# Mutating a nanobody against a molybdopterin synthase subunit

The target was the molybdopterin synthase sulfur carrier subunit from leotiomyceta.

Target sequence: MSTFQIHYFSSASAYTHKQTESLPAPLPLSALFDTLDARYPGIRARILASCGVSLGDEYVDVEADAERVIEAGDEVAIIPPVSSG

Starting nanobody: EVQLVESGGGLVQPGGSLRLSCAASGFGDDDYLMSWVRQAPGKGLEWVATILVKLGVIDYVDSVQGRFTISRDNAKKSLYLQMNSLRAEDTAVYYCARRSSGDGDDPDGFDKRGQGTLVTVSS

Predicted structure:
């Protein structure tokens, strides 16, 4: 089936208890955070609000790049600030 | 087909250092994520460190944080793990790994890995 891979770093990995997982594609970038919050209640407010997001080899902004769609085979990373300590 | 060859393992005393290398061949596509994983005698695979190849974002398992450093060279042909302040619990076969089809239910989804290099930390 069509999926993309999402990778969780630092505190995001701690919150989800996963390093990586497959999620259904396509998924609008604007829907990413709500999709994750539905799977992991509270993650949007506690983790995602301060995270960078990458799509492929570049950082993206889920609000400014809202027209982008995550396609099958894409790689996404959730990257909290370095102070996750 | 990507092939991974680990090297640099050996016998060291506690507190010692080693630098592991991973040579990757068959890179025709850009890898997104490279990892080091390890397997202690009689145990399952344990994730150690990950680097987001192009962005240089790095994460480590808590037990090695501050002691190990993952890196890659400019040519993006080699992955390294600098291991300092080694402890007996670091004894394991170390693999570099490329996640090919990772699954959120299986932390061992690093099925693209080499033969490994043995690190033994012992007095």
């Amino acid at each position: 089936m069509s999926t993309f891979q999402i990778h969780y770093f630092s505190s995001a990995s701690a919150y989800t208890h996963k390093q990586t997982e497959s999620l259904p594609a396509p998924l609008p970038l604007s829907a990413l955070f709500d999709t994750l919050d539905a799977r992991y209640p509270g993650i949007r407010a506690r983790i995602l609000a301060s995270c960078g997001v990458s799509l492929g080899d570049e950082y993206v902004d889920v609000e400014a790049d809202a027209e982008r769609v995550i396609e099958a085979g894409d790689e996404v990373a959730i990257i909290p600030p370095v102070s996750s300590g | 087909e990507v092939q991974l060859v680990e090297s640099g393992g050996g016998l060291v005393q506690p507190g010692g250092s080693l630098r592991l290398s991973c040579a990757a061949s068959g890179f025709g596509d850009d890898d997104y994520l490279m990892s080091w994983v390890r397997q202690a005698p009689g145990k399952g695979l344990e994730w150690v460190a990950t680097i987001l190849v192009k962005l240089g974002v790095i994460d480590y398992v808590d037990s090695v944080q501050g002691r190990f450093t993952i890196s890659r060279d400019n040519a993006k042909k080699s992955l390294y793990l600098q291991m300092n302040s080694l402890r007996a619990e670091d004894t394991a076969v170390y693999y570099c790994a490329r996640r090919s089809s990772g699954d959120g239910d299986d932390p061992d989804g690093f099925d693209k890995r080499g033969q490994g290099t043995l690190v033994t930390v012992s007095s």

All structures and changes in binding were computational predictions, unconfirmed by measurement.

## The CDR1 tyrosine and the CDR2 patch

The first variant put valine in place of the nanobody's Tyr32 and threonine in place of Gly102 (numbering is sequential along each chain). Tyr32 lay against the target's His7, Gly56 and Glu75 and hydrogen-bonded to Ser54, while Gly102 grazed target Gln5 and Ser22. The pair was predicted to be neutral, so the starting design remained the parent, the best design so far. Val32 kept only the Gly56 and Glu75 contacts, but nanobody Leu52 settled against target Ala77, perhaps compensating.

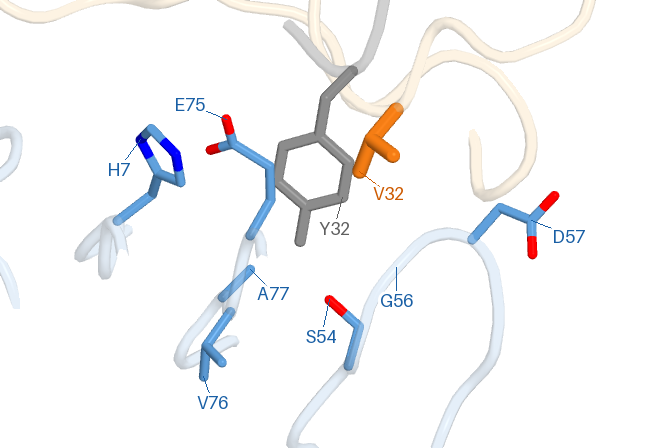
Valine in place of Tyr32 near target His7, Gly56 and Glu75, with the old side chain gray, the new one orange and target residues blue. These views use one predicted model apiece and draw its polar contacts as dashes; the description keeps to bonds found in a majority of the models.

Next came isoleucine in place of Leu52 and tyrosine in place of Val57. Val57 rested on the target's Phe9 and Ile79, which Leu52 only brushed. This variant ranked worse and could not be placed reliably on the target. Tyrosine may have been too large for this hydrophobic patch, though isoleucine's branching could also have mattered.

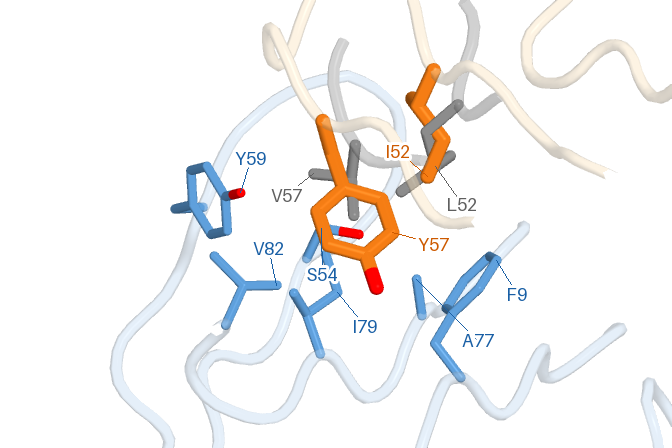
Isoleucine in place of Leu52 and tyrosine in place of Val57, near target Phe9 and Ile79.

Glycine in place of Asp59 was combined with glutamate in place of Asp103 and tyrosine in place of Gly104. Only Asp59 had steady contacts, touching target Phe9 and hydrogen-bonding to the Ser10 backbone. The combination was inferior by the score. Its binding geometry was uncertain, possibly because glycine has no side chain to make that bond.

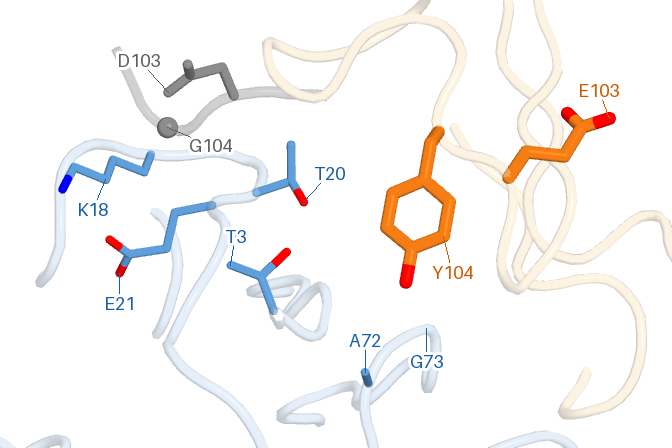
Glutamate in place of Asp103 and tyrosine in place of Gly104, overlaid on the parent's pose near target Thr20 and Glu21.

Valine in place of Tyr32 returned, again removing the ring beside target His7, now with alanine in place of Ser101, which had no stable partner. The mutations were predicted to be tolerated but were not kept. Val32 held only target Glu75, and Ala101 skimmed target Gln5. The contacts did not explain why losing the ring cost so little.

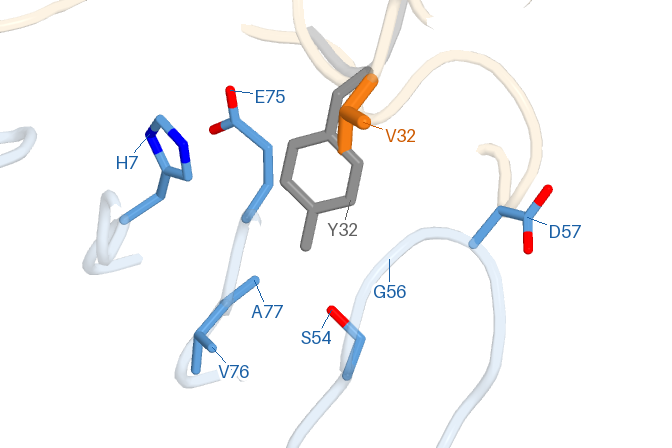
Valine in place of Tyr32, beside target His7, Ser54 and Glu75.

Another variant carried tyrosine in place of Lys54, tryptophan in place of Val57 and methionine in place of Asp59. Lys54 had formed a salt bridge with target Asp57, and the other two had met target Phe9. It ranked far worse, and no dependable complex emerged. Lost polar bonds and crowding by tryptophan were both plausible causes.

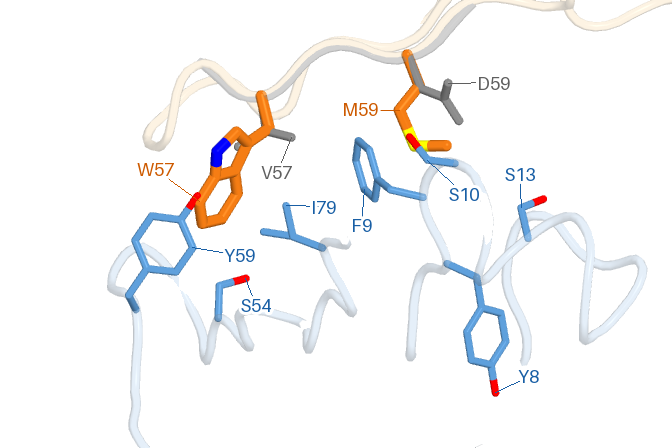
Tryptophan in place of Val57 and methionine in place of Asp59, overlaid on the parent's pose near target Phe9 and Ser10.

## Around target His7 and Phe9

Arginine in place of Leu33, which leaned on target His7, accompanied methionine in place of Asp59, the partner of target Ser10. These were predicted to be strongly deleterious. The pose was unresolved, but arginine may have brought a charge into a confined space, and methionine could not mimic aspartate's hydrogen bonding.

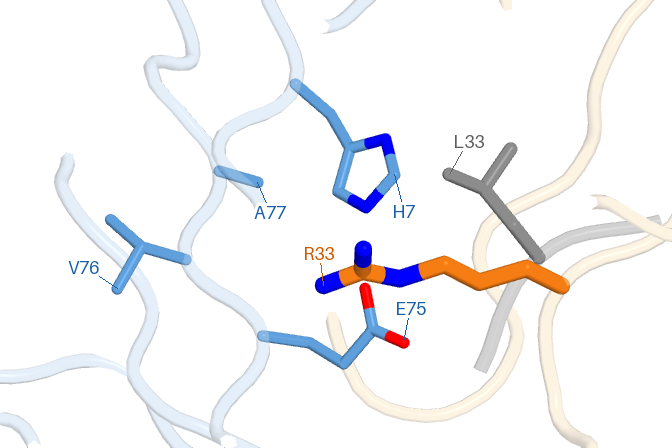
Arginine in place of Leu33, overlaid on the parent's pose near target His7 and Glu75.

CDR2 then received valine in place of Leu52, lysine in place of Leu55 and leucine in place of Asp59. Leu55 had covered the target's Asp57, Glu58 and Tyr59, while the others bordered its Phe9. The result was far inferior by the score, with no trustworthy placement. Any attraction between lysine and the acidic loop apparently failed to offset the packing and hydrogen bonding given up.

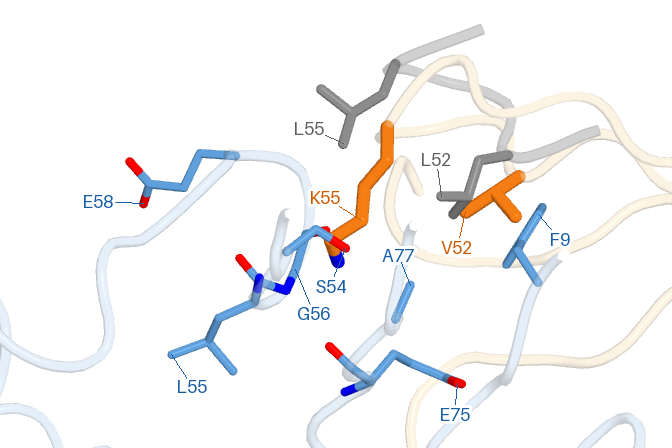
Valine in place of Leu52 and lysine in place of Leu55, overlaid on the parent's pose near target Phe9 and Glu58.

The next variant had alanine in place of Leu33, proline in place of Ile58 and proline in place of Arg99. On the target, Leu33 had pressed against His7, Ile58 had grazed Phe9, and Arg99 had made a salt bridge with Glu75. It ranked better and became the parent, carrying all three mutations forward. The new residues touched the target only lightly, but Tyr32 gained contact with target Val76 and Ala77, and Leu52 with Ala77. Smaller side chains and a stiffer backbone may have let these neighbors seat more closely, although no single mutation could be credited.

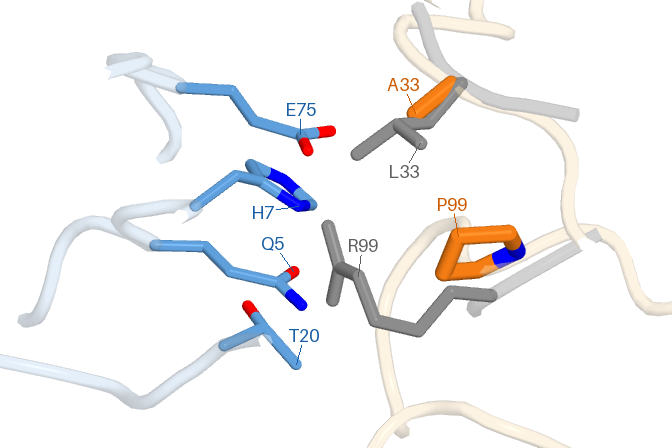
Alanine in place of Leu33 and proline in place of Arg99, near target Gln5, His7 and Glu75.

## The CDR2 side chains facing target Phe9 and Ile79

This parent received methionine in place of both Val57 and Pro58, and valine in place of Asp59. All three had touched target Phe9, Pro58 only faintly. The change was predicted to be severely damaging. No clear binding mode remained, perhaps because the fit around Phe9 and the bond to target Ser10 were disturbed together.

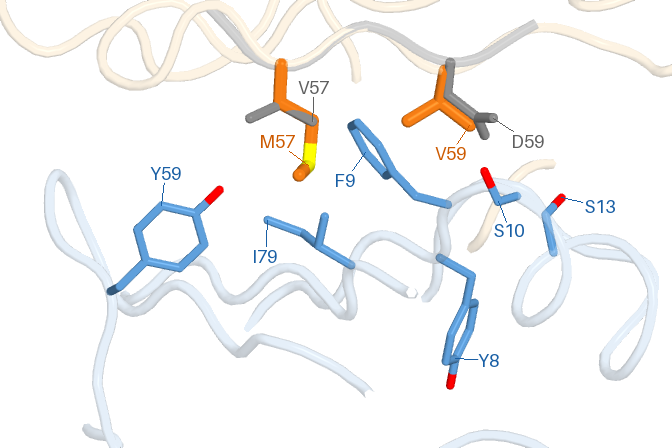
Methionine in place of Val57 and valine in place of Asp59, overlaid on the parent's pose near target Phe9 and Ser10.

Tyrosine in place of Leu55 was paired with phenylalanine in place of Val57. The leucine had contacted target Asp57 and Tyr59, and the valine target Phe9 and Ile79. The pair ranked far worse, leaving the orientation in doubt. Since nanobody Asp59 was intact, aromatic bulk at one or both positions seemed enough to spoil the fit.

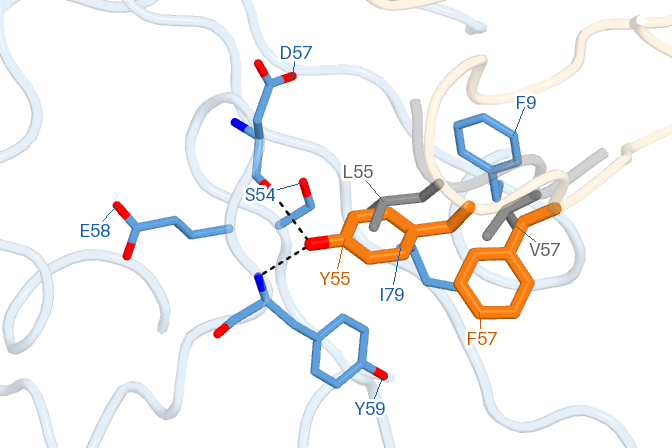
Tyrosine in place of Leu55 and phenylalanine in place of Val57, near target Phe9, Tyr59 and Ile79.

Glycine in place of Leu52 came with alanine in place of Pro58. Leu52 now sat against the target's Phe9, Ala77 and Ile79, whereas Pro58 hardly reached Phe9. This variant was much inferior by the score and lacked a convincing pose. Removing leucine probably left a hydrophobic gap, though added backbone flexibility may have contributed.

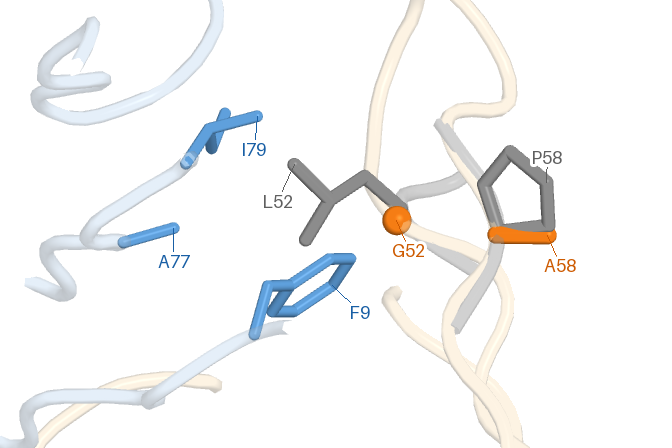
Glycine in place of Leu52 and alanine in place of Pro58, overlaid on the parent's pose near target Phe9, Ala77 and Ile79.

## CDR3 and its neighboring loops

Valine was then put in place of Tyr32, Pro58 and Phe110. Tyr32 spanned the target's His7, Gly56 and Glu75 through Ala77, hydrogen-bonding to Ser54 and the Ala77 backbone. The other two brushed target Phe9 and Gln19, respectively. The set was predicted to be neutral, and the parent stayed. In a shifted pose, Val32 retained Gly56 and Glu75, Val58 still grazed Phe9, Val110 had no lasting contact, and nanobody Thr50 left Phe9. These losses left the unchanged ranking unexplained.

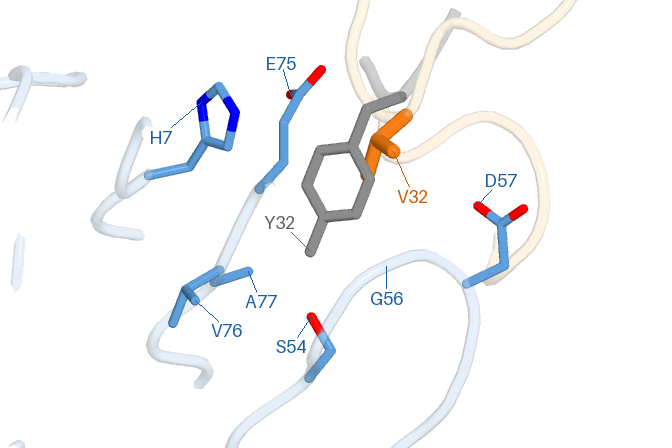
Valine in place of Tyr32, near target Gly56, Glu75 and Ala77.

Asparagine in place of Tyr32 joined arginine in place of Leu55 and tyrosine in place of Ser100. On the target, Tyr32 had bonded to Ser54 and Ala77, Leu55 had met Asp57 and Tyr59, and Ser100 had skimmed Gln5. The variant ranked far worse and could not be positioned with confidence. Making two packing residues more polar may have been responsible.

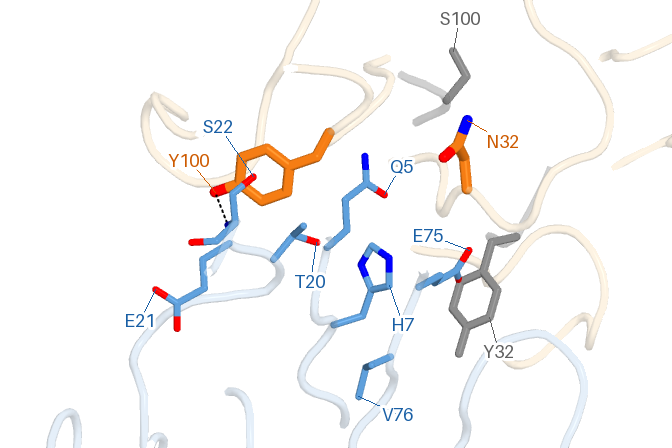
Asparagine in place of Tyr32 and tyrosine in place of Ser100, near target Gln5, His7 and Glu75.

A related variant used aspartate in place of Tyr32, valine in place of Asp59 and glutamine in place of Ser100, residues lying by target Glu75, Ser10 and Gln5, respectively. It was predicted to be highly deleterious. No reliable contacts could be read, but repulsion between Asp32 and Glu75 might have compounded the loss of the Ser10 bond.

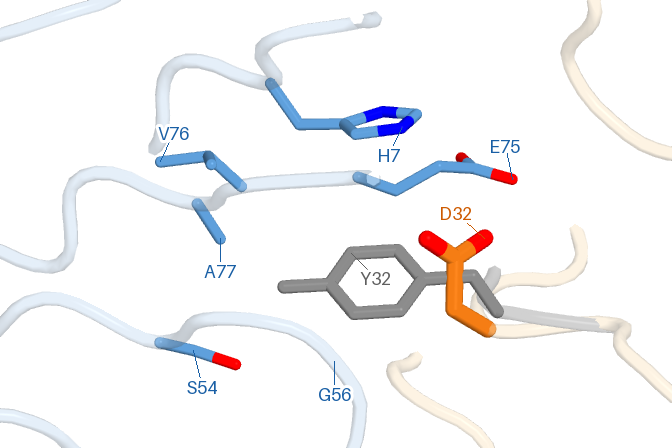
Aspartate in place of Tyr32, overlaid on the parent's pose near target His7 and Glu75.

Asparagine in place of Lys54, which lay against target Asp57, was tried with valine in place of Asp59 and tyrosine in place of Ser100, the neighbors of target Ser10 and Gln5. By the score this was far inferior, and its pose was uncertain. Losing Asp59 was again a plausible cause, though not an isolated one.

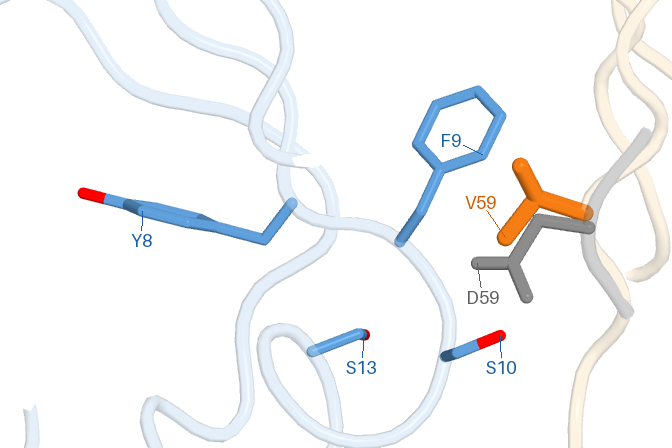
Valine in place of Asp59, overlaid on the parent's pose near target Phe9 and Ser10.

CDR3 next received isoleucine in place of Gly109 and tyrosine in place of Phe110. Gly109 had no consistent contact, and Phe110 just reached target Gln19. The pair was predicted to be beneficial, and both mutations passed into the new parent. Ile109 lay against target Gln19 and Thr20, nanobody Ser101 gained contact with target Gln5, and Tyr110 remained peripheral. Added packing where glycine had offered none was a likely reason, although the mutations were not tested separately.

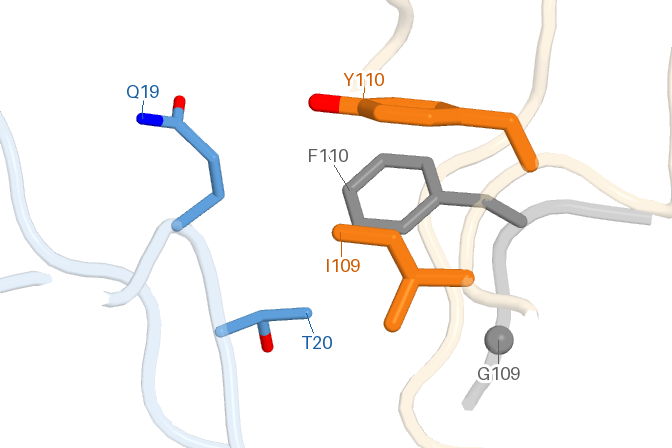
Isoleucine in place of Gly109 and tyrosine in place of Phe110, near target Gln19 and Thr20.

Valine in place of Tyr32 was then combined with glutamate in place of Ser100 and alanine in place of Ser101. Tyr32 had held its broad patch around target Glu75, and Ser100 had grazed target Gln5 and Thr20. Ser101 had contacted target Gln5 and Thr20 through Ser22, hydrogen-bonding to Ser22. The changes were predicted to be tolerated, without displacing the parent. Val32 kept only Glu75, Glu100 stayed marginal, and Ala101 preserved the packing without the bond. Closer contact between nanobody Ala33 and target His7 may have offset the losses.

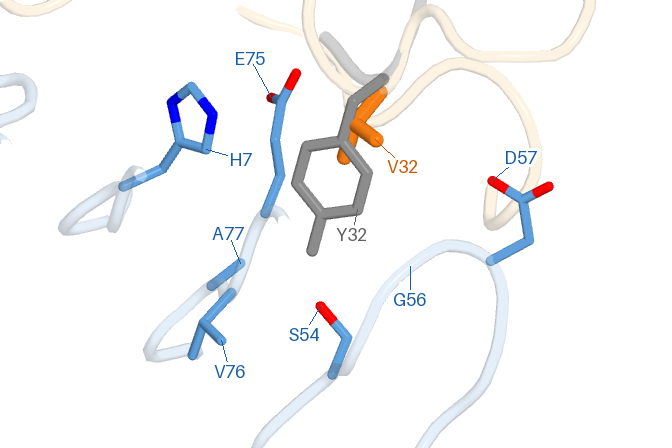
Valine in place of Tyr32, near target His7, Glu75 and Ala77.

## The whole interface

The best design carried Ala33, Pro58, Pro99, Ile109 and Tyr110. It ranked far better than the starting nanobody, and its interface was predicted with moderate confidence.

Final nanobody: EVQLVESGGGLVQPGGSLRLSCAASGFGDDDYAMSWVRQAPGKGLEWVATILVKLGVPDYVDSVQGRFTISRDNAKKSLYLQMNSLRAEDTAVYYCARPSSGDGDDPDIYDKRGQGTLVTVSS

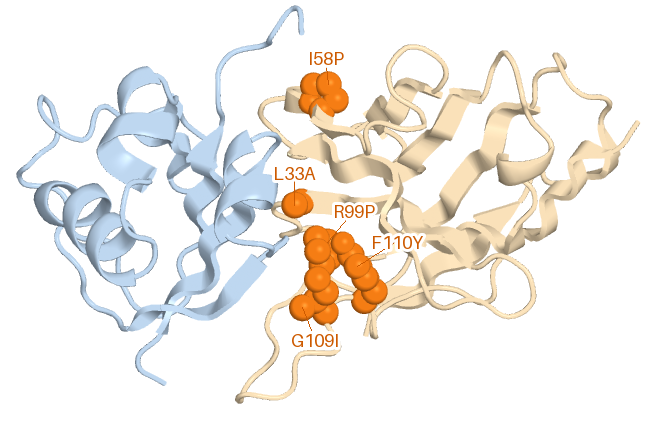
The final complex, with the target pale blue, the nanobody pale orange and side chains that differ from the start as orange spheres.

The predictions favored aliphatic side chains in CDR2: Leu52 against target Phe9, Ala77 and Ile79, a compact Val57 against Phe9, and Leu55 along target Asp57 through Tyr59. Beside them, nanobody Asp59 hydrogen-bonded to the target's Ser10 backbone. Every variant that replaced any of these four ranked worse, though always with more than one mutation present.

Elsewhere, the predictions favored a small residue at nanobody position 33 together with prolines at 58 and 99, even at the cost of a salt bridge. They also favored hydrophobic Ile109, paired with Tyr110, beside target Gln19 and Thr20. Tyr32 and Ser101 made broad contacts, yet valine and alanine, respectively, were tolerated, suggesting that their hydrogen bonds were dispensable. The combinations to avoid were those that replaced Asp59, enlarged Val57, trimmed Leu52, put charged or aromatic residues at 55, or introduced arginine at 33 or small polar residues at 32.